Client: Which surface of the target does this nanobody cover?

Consultant: A mostly helical patch on putative cysteine-rich repeat secretory protein 14 (CRRSP14) from Arabidopsis thaliana, where hydrophobic side chains lie among charged and polar ones. All the structures and outcomes here come from computation, with no measurement behind them.

Client: The target sequence is: LNMNNPYLYHKCSANQGEYKLGSLYKKSLDSGIQQLSKDNEVFRGGFVYMDHTDPNGTLRVYITFQCRGDIYGSHCRSCFATARAELFKRCPRDKAAIIWYDQCFLEFSSISTGGKINYDDNICIDTARARPNAKTHTGDDSVLEFLRLFENLTNIAVTKRNNFVKDVEKPALYAAGEKRFGNKKIYVMVQCTHDLTPRACVECVNHNVRQFQDCYEDKPVGLKKGARVLGRSCNFRFERYPFVNAKTSPNYLKF

The starting nanobody is: QVQLQESGGGLVQAGGSLRLSCTTSGFTFSYYAFSWFRQAPGEEREFVGAISFSGENTDYADSVKGRFTISRDNAKNTFYLQMNSLKTEDTAVYYCAADRSYYFVHESSQYDYWGQGTQVTVSS

Predicted complex (target, then binder):
């Protein structure tokens, strides 16, 4: 069971401008974040997209929060509290910003983002460099097996509901699993923001896995240590060690 | 240079069958998902069916489900569309398309490579 929740990345989005301390925008943003923090259903389900407005209906703030698909309840709330504090510390004046932690992300924006794929600011993170021009005697086979893992995970994510969250019939848009290669294991995960349709989730994950391949052109995808692509609408990860709780991951795949 | 070439189109009577082929070159076939689209005169290009890079997952438009079967042969760098129980409504230019991904999408804008098209005409 891995309980680490390291900071991964953040982005303060200058293209939506800045707000002033004490402004109506800041007050609306704080009000929306506070409302989210008190909503137990957010942390039971691990996802919210909030369209929040000031009392006059003139300023809208859009807030998205999602926990990793194996994280619920108090652990999800703890990640939210950490992300909330750090996001405002790192992006104190921006109208739009996002922060990713290992176990959740928090985003706000002045522009509506619900239900739409956003490919902006995708980030490839590699825990080990693939060797340039390195060829194994089975070079393409390991890449194809890696891609088949993501094919299986994608299918599960968009077809199977999350049975850890009652009264939600929509597919989980999350899948994790492991595959043994001799004495070694690879651990994998995909997740989309839960406001996407299953079809949009497939589109997003396809794009982000392809972007990962492009980040390491001509290199084996099967990196020794692991890698991930962080995206605003979906992410994926693989590692040589467990990084999700298999007991709380819906539809966990052992391959 | 990447090339996709359709073949197998032609004239057929309603109720008949055709098999389209898409032969590919210029990329590593096994990394690609493939799709068939079709376009009738004056119409937008429409999704017909798709197959994932491994061949394990397929999907079809509702209008052709049960009548059309997509398949791939990695050894020949070719994928196919078997069309059975053809209807006059199936008359169109059929295009094959390829995208470097492990899964398929239904949006034509996601496909990087396209064939030139092959005419299928179904007479009553």
């Amino acid at each position: 069971l891995n309980m680490n929740n390291p900071y991964l990345y953040h982005k303060c989005s200058a293209n939506q401008g800045e707000y002033k301390l004490g402004s109506l925008y800041k007050k609306s943003l704080d009000s929306g974040i506070q409302q989210l923090s008190k909503d137990n259903e957010v942390f039971r389900g691990g996802f919210v997209y909030m369209d929040h407005t000031d009392p006059n209906g003139t300023l809208r703030v859009y807030i998205t929060f999602q926990c990793r698909g194996d994280i619920y309840g108090s652990h999800c709330r703890s990640c939210f509290a950490t992300a909330r504090a750090e996001l405002f510390k790192r992006c104190p004046r921006d109208k739009a910003a996002i922060i990713w932690y290992d176990q959740c992300f928090l985003e706000f924006s002045s522009i509506s983002t619900g239900g739409k794929i956003n490919y902006d600011d995708n980030i490839c993170i590699d825990t080990a460099r693939a060797r340039p021009n390195a060829k194994t005697h089975t070079g393409d086979d390991s890449v194809l097996e890696f891609l088949r893992l993501f094919e299986n995970l994608t299918n599960i994510a968009v077809t199977k509901r999350n049975n850890f969250v009652k009264d939600v019939e929509k597919p989980a848009l999350y899948a994790a699993g492991e595959k043994r290669f001799g004495n070694k294991k690879i651990y994998v995960m995909v997740q989309c923001t839960h406001d996407l349709t299953p079809r949009a989730c497939v589109e997003c994950v396809n794009h982000n896995v392809r972007q990962f391949q492009d980040c390491y052109e001509d290199k084996p995808v099967g990196l020794k240590k692991g890698a991930r692509v962080l995206g605003r609408s979906c992410n994926f990860r693989f590692e040589r060690y467990p990084f999700v709780n298999a007991k709380t991951s819906p539809n966990y795949l052992k391959f | 240079q990447v090339q996709l070439q359709e073949s197998g189109g032609g004239l057929v009577q309603a109720g008949g069958s055709l098999r389209l082929s898409c032969t590919t070159s210029g990329f590593t076939f096994s990394y690609y998902a493939f799709s068939w689209f079709r376009q009738a005169p004056g119409e937008e290009r429409e999704f017909v069916g798709a197959i994932s890079f491994s061949g394990e997952n397929t999907d079809y438009a509702d209008s052709v489900k049960g009548r059309f079967t997509i398949s791939r042969d990695n050894a020949k760098n070719t994928f196919y569309l078997q069309m059975n129980s053809l209807k006059t409504e199936d008359t169109a230019v059929y295009y094959c398309a390829a995208d470097r991904s492990y899964y398929f999408v239904h949006e034509s804008s996601q496909y990087d490579y396209w064939g030139q098209g092959t005419q299928v005409t179904v007479s009553s």

Numbering runs sequentially along each chain, with no antibody scheme. The first trial is H106F in CDR3, where the binder's histidine rests against target Arg199. What happens?

Consultant: Predicted binding is essentially unchanged, so the start remains the incumbent, our best design so far. Phe106 touches target Arg199 and Glu203, but binder Tyr31 and Tyr103 each lose a hydrogen bond. The gains and losses may cancel.

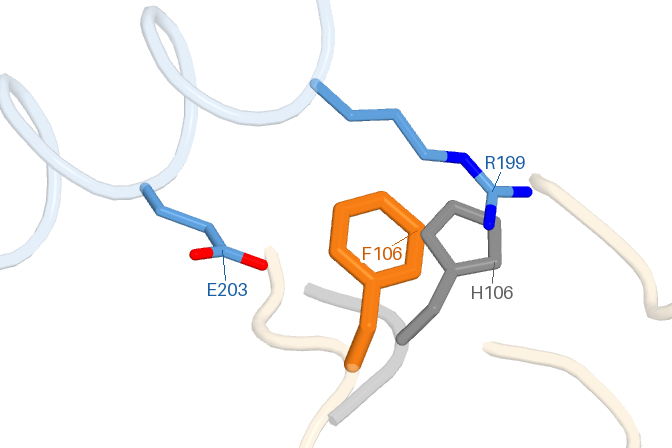
H106F beside target Arg199 and Glu203, with the old side chain gray, the new one orange and target residues blue. Throughout, dashed lines are the polar contacts of just the one model drawn; only those that persist from model to model count as bonds in the text.

Client: What about Y31N in CDR1? That tyrosine hydrogen-bonds to target Asp140 and lies against Val143, Leu144 and Leu147.

Consultant: The variant is a far poorer predicted binder, with no reliable placement on the target. Asparagine is probably too short and polar to cover that hydrophobic patch.

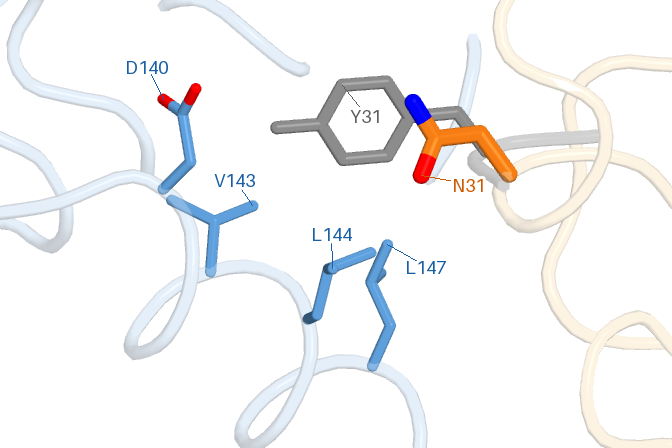
Y31N with target Asp140, Val143, Leu144 and Leu147.

Client: Back at binder His106, against target Arg199, how does H106E fare?

Consultant: The modelled interface deteriorates sharply, and no trustworthy pose emerges. Pairing with the arginine might look attractive, but target Glu203 is also nearby. Repulsion, loss of the ring, or both could be responsible.

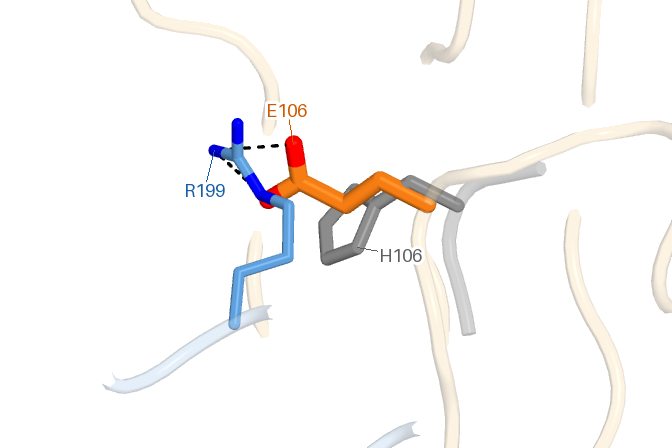
H106E beside target Arg199.

Client: And H106Y, replacing that same histidine on Arg199?

Consultant: This is a better predicted binder and becomes the incumbent. Tyr106 contacts target Arg199, Val202 and Glu203, with a backbone hydrogen bond to Glu203. Binder Tyr60 and Ser101 gain hydrogen bonds, while Gln110 loses its own. A ring seems to suit this spot, and since phenylalanine makes little difference, the hydroxyl may help seat the loop.

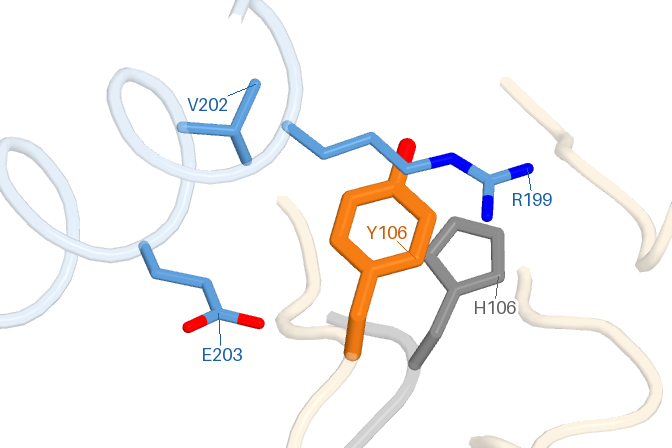
H106Y with target Arg199, Val202 and Glu203.

Client: With Tyr106 carried forward, the next swap is Y31I. Here binder Tyr31 hydrogen-bonds to target Asp140 and leans on Leu144.

Consultant: The modelled interface deteriorates, so tyrosine stays. Ile31 only grazes target Leu144, and the hydrogen bond is gone. Taken with the asparagine result, this suggests that neither polarity nor hydrophobicity alone replaces tyrosine's reach.

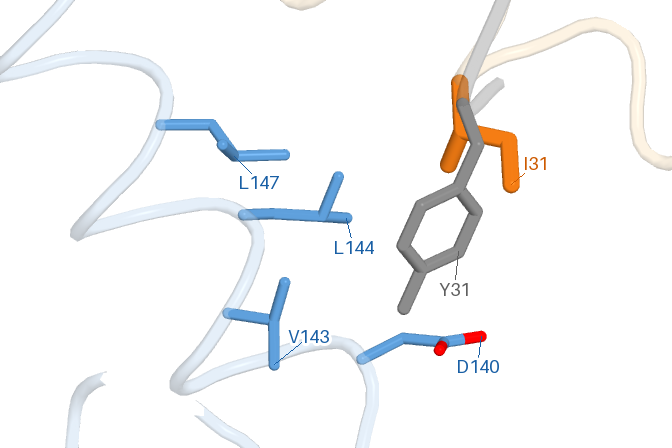
Y31I with target Asp140, Val143, Leu144 and Leu147.

Client: What does Q110V do in CDR3? The incumbent's glutamine only brushes target Tyr119 and Arg210.

Consultant: It gives a poorer predicted binder and is dropped. Val110 makes scant contact with target Glu203, while binder Tyr106 loses its hold on that residue and Tyr60 loses its bond to target Arg199. A short, branched side chain may disturb the surrounding loop.

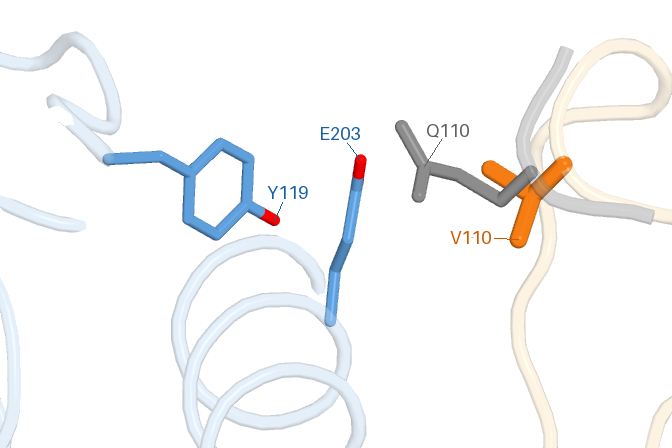
Q110V near target Tyr119 and Glu203.

Client: And Q110K, starting from the same light contacts?

Consultant: The modelled interface improves slightly, and Lys110 joins Tyr106 in the incumbent. The lysine just reaches target Tyr119 and Glu203, and binder Ser101 loses a hydrogen bond, so the contacts hardly explain the gain. A long, positive side chain may suit the acidic Glu203 better than glutamine or valine does.

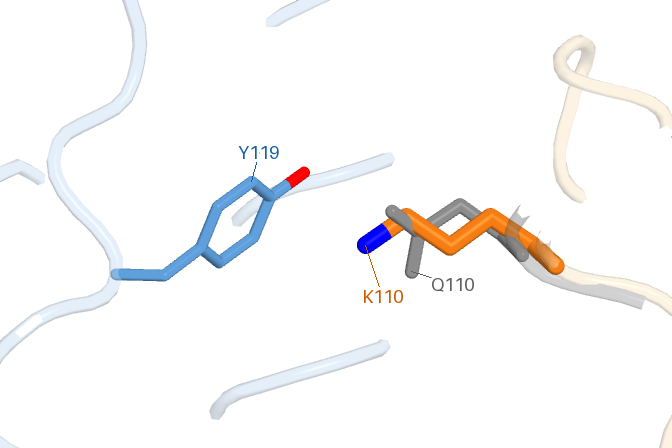
Q110K near target Tyr119.

Client: In CDR2, binder Ser54 sits against target Arg148 and hydrogen-bonds to Glu151. What comes of S54H?

Consultant: A much poorer predicted binder, whose position on the target is uncertain. The ring probably cannot fit where the small hydroxyl makes its bond.

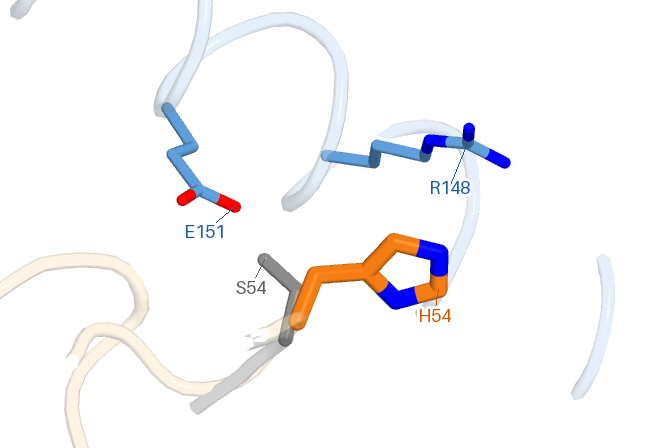
S54H with target Arg148 and Glu151.

Client: The next trial is V105A in CDR3, where the valine presses against target Glu203 and Asn206.

Consultant: The modelled interface improves greatly, and Ala105 enters the incumbent. Alanine scarcely meets either residue, but binder Asp62 gains a salt bridge to target Arg199, Ser101 regains its hydrogen bond to target Asn206, and binder Tyr103 packs there too. Removing bulk plausibly lets the rest of the binder settle into place.

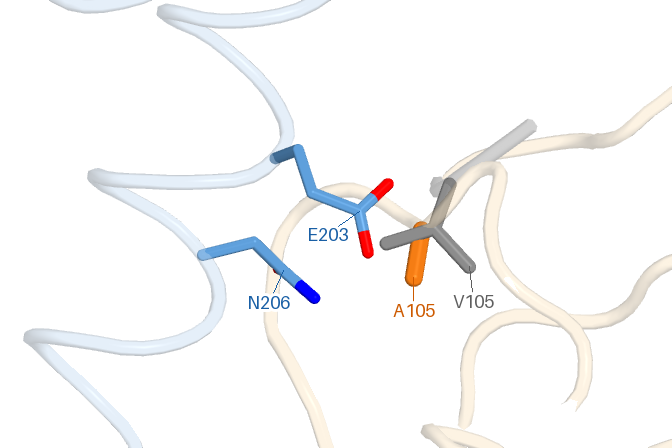
V105A beside target Glu203 and Asn206.

Client: Next door, binder Phe104 contacts target Val202 and has a backbone hydrogen bond to Asn206. How about F104N?

Consultant: That makes a far poorer predicted binder, without a dependable pose. Asparagine could in principle keep a backbone bond, so the likelier loss is the ring, which covers Val202 and may brace CDR3.

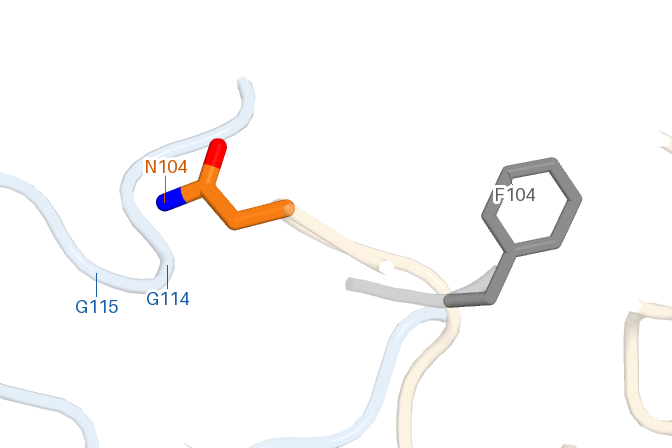
F104N, with the old binder laid onto the new pose and target Gly114 and Gly115 drawn.

Client: What about N57Y in CDR2? The asparagine hydrogen-bonds to target Glu151 and touches Asn155.

Consultant: The modelled interface holds about level, and the incumbent keeps Asn57. Tyr57 lies across target Glu151, Asn152 and Asn155, hydrogen-bonding to Asn152 instead. Losses elsewhere, including binder Asp62's salt bridge, may offset the added contact.

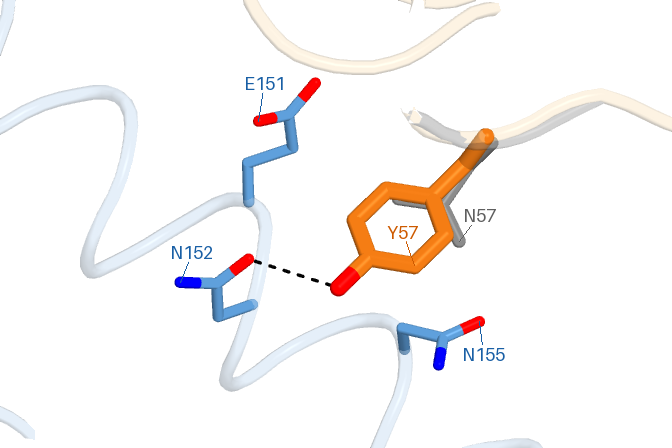
N57Y with target Glu151, Asn152 and Asn155.

Client: Also in CDR2, Phe53 spans target Leu144, Leu147, Arg148 and Glu151. How does F53M compare?

Consultant: It is a slightly poorer predicted binder, so phenylalanine remains. Met53 keeps both leucines but lets go of Arg148 and Glu151. A flexible hydrophobic chain apparently does most of the job, while the ring covers more surface.

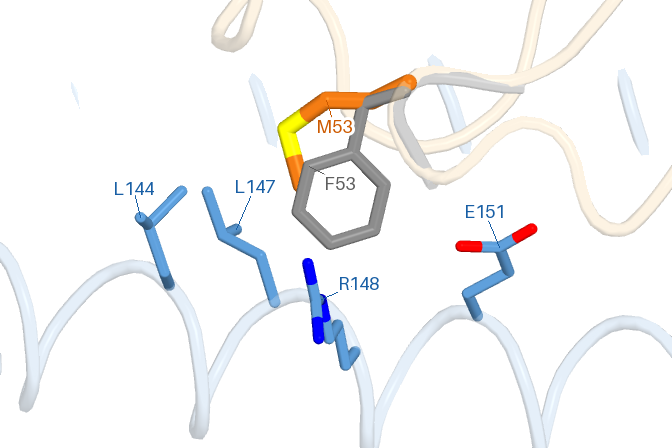
F53M with target Leu144, Leu147, Arg148 and Glu151.

Client: And Y102H in CDR3? That tyrosine nestles among target Leu147, Phe150, Glu151, Thr154, Val205, Asn206 and Val209, hydrogen-bonding to Thr154.

Consultant: Predicted binding is much the same, and the incumbent stands. His102 retains the hydrogen bond and the contacts with target Leu147, Phe150, Val205 and Val209. That may be enough, perhaps helped by new salt bridges from binder Glu56 to target Arg148 and from binder Lys110 to target Glu203.

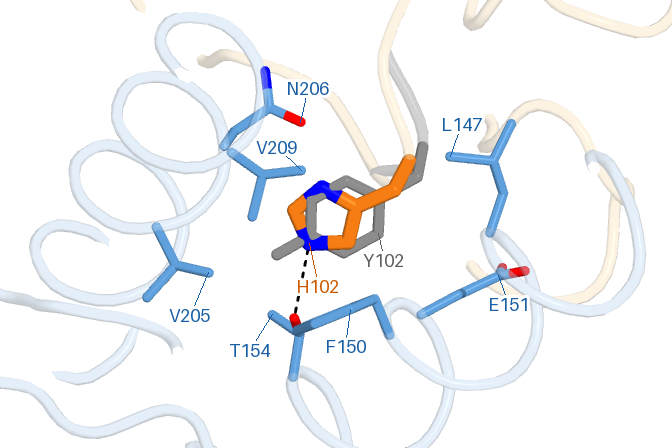
Y102H among target Leu147, Phe150, Glu151, Thr154, Val205, Asn206 and Val209.

Client: What about S54F? The binder's serine now hydrogen-bonds to both Arg148 and Glu151 of the target, and still rests on Arg148.

Consultant: The modelled interface deteriorates severely. Phe54 reaches target Leu144, Leu147 and Arg148, but both hydrogen bonds vanish and binder Phe53 loses the two leucines. The new ring seems to displace its neighbor. As with histidine, bulk appears a poor trade for serine's hydroxyl.

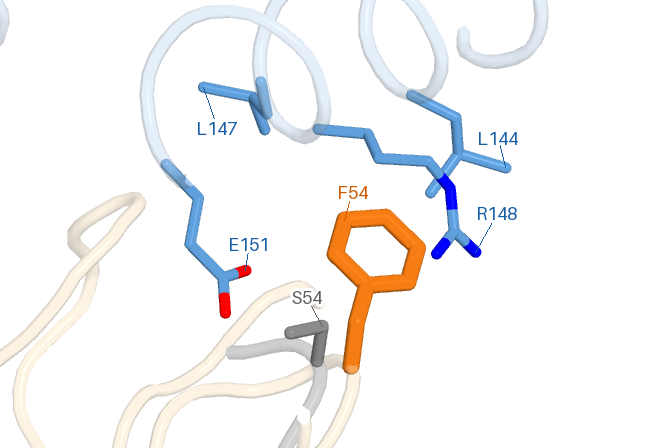
S54F with target Leu144, Leu147, Arg148 and Glu151.

Client: Which design ranks highest overall?

Consultant: The one carrying V105A, H106Y and Q110K. It is a far better predicted binder than the start, and its interface is modelled with confidence. Its sequence is: QVQLQESGGGLVQAGGSLRLSCTTSGFTFSYYAFSWFRQAPGEEREFVGAISFSGENTDYADSVKGRFTISRDNAKNTFYLQMNSLKTEDTAVYYCAADRSYYFAYESSKYDYWGQGTQVTVSS

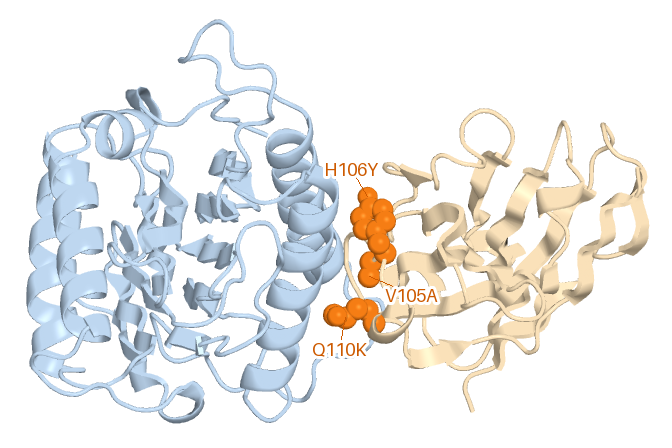
The whole final complex, with the target pale blue, the binder pale orange and the side chains changed by V105A, H106Y and Q110K as orange spheres.

Client: So what does this target want from a binder?

Consultant: The predictions favor aromatic cover for its hydrophobic helical surfaces. Binder Tyr31 and Phe53 lie over target Leu144 and Leu147, while binder Tyr103, Phe104 and Tyr106 gather around target Val202. Binder position 102 suits a ring that can hydrogen-bond to target Thr154, with tyrosine and histidine about equal.

Polar partners surround that core. Binder Ser52, Ser54 and Asn57 hydrogen-bond to target Glu151, though position 57 also tolerates tyrosine. Binder Asp59 and Asp62 pair with target Arg199, and binder Asp99 and Asp112 with target Arg210, although no swap tests those aspartates.

The predictions also favor keeping two binder positions small, with serine at 54 and alanine at 105, and they lean slightly toward lysine at 110. They disfavor rings at 54, asparagine or isoleucine at 31, asparagine at 104, glutamate at 106 and valine at 110. Judge each side chain by its effect on its neighbors too, since one that touches less can give a better modelled interface.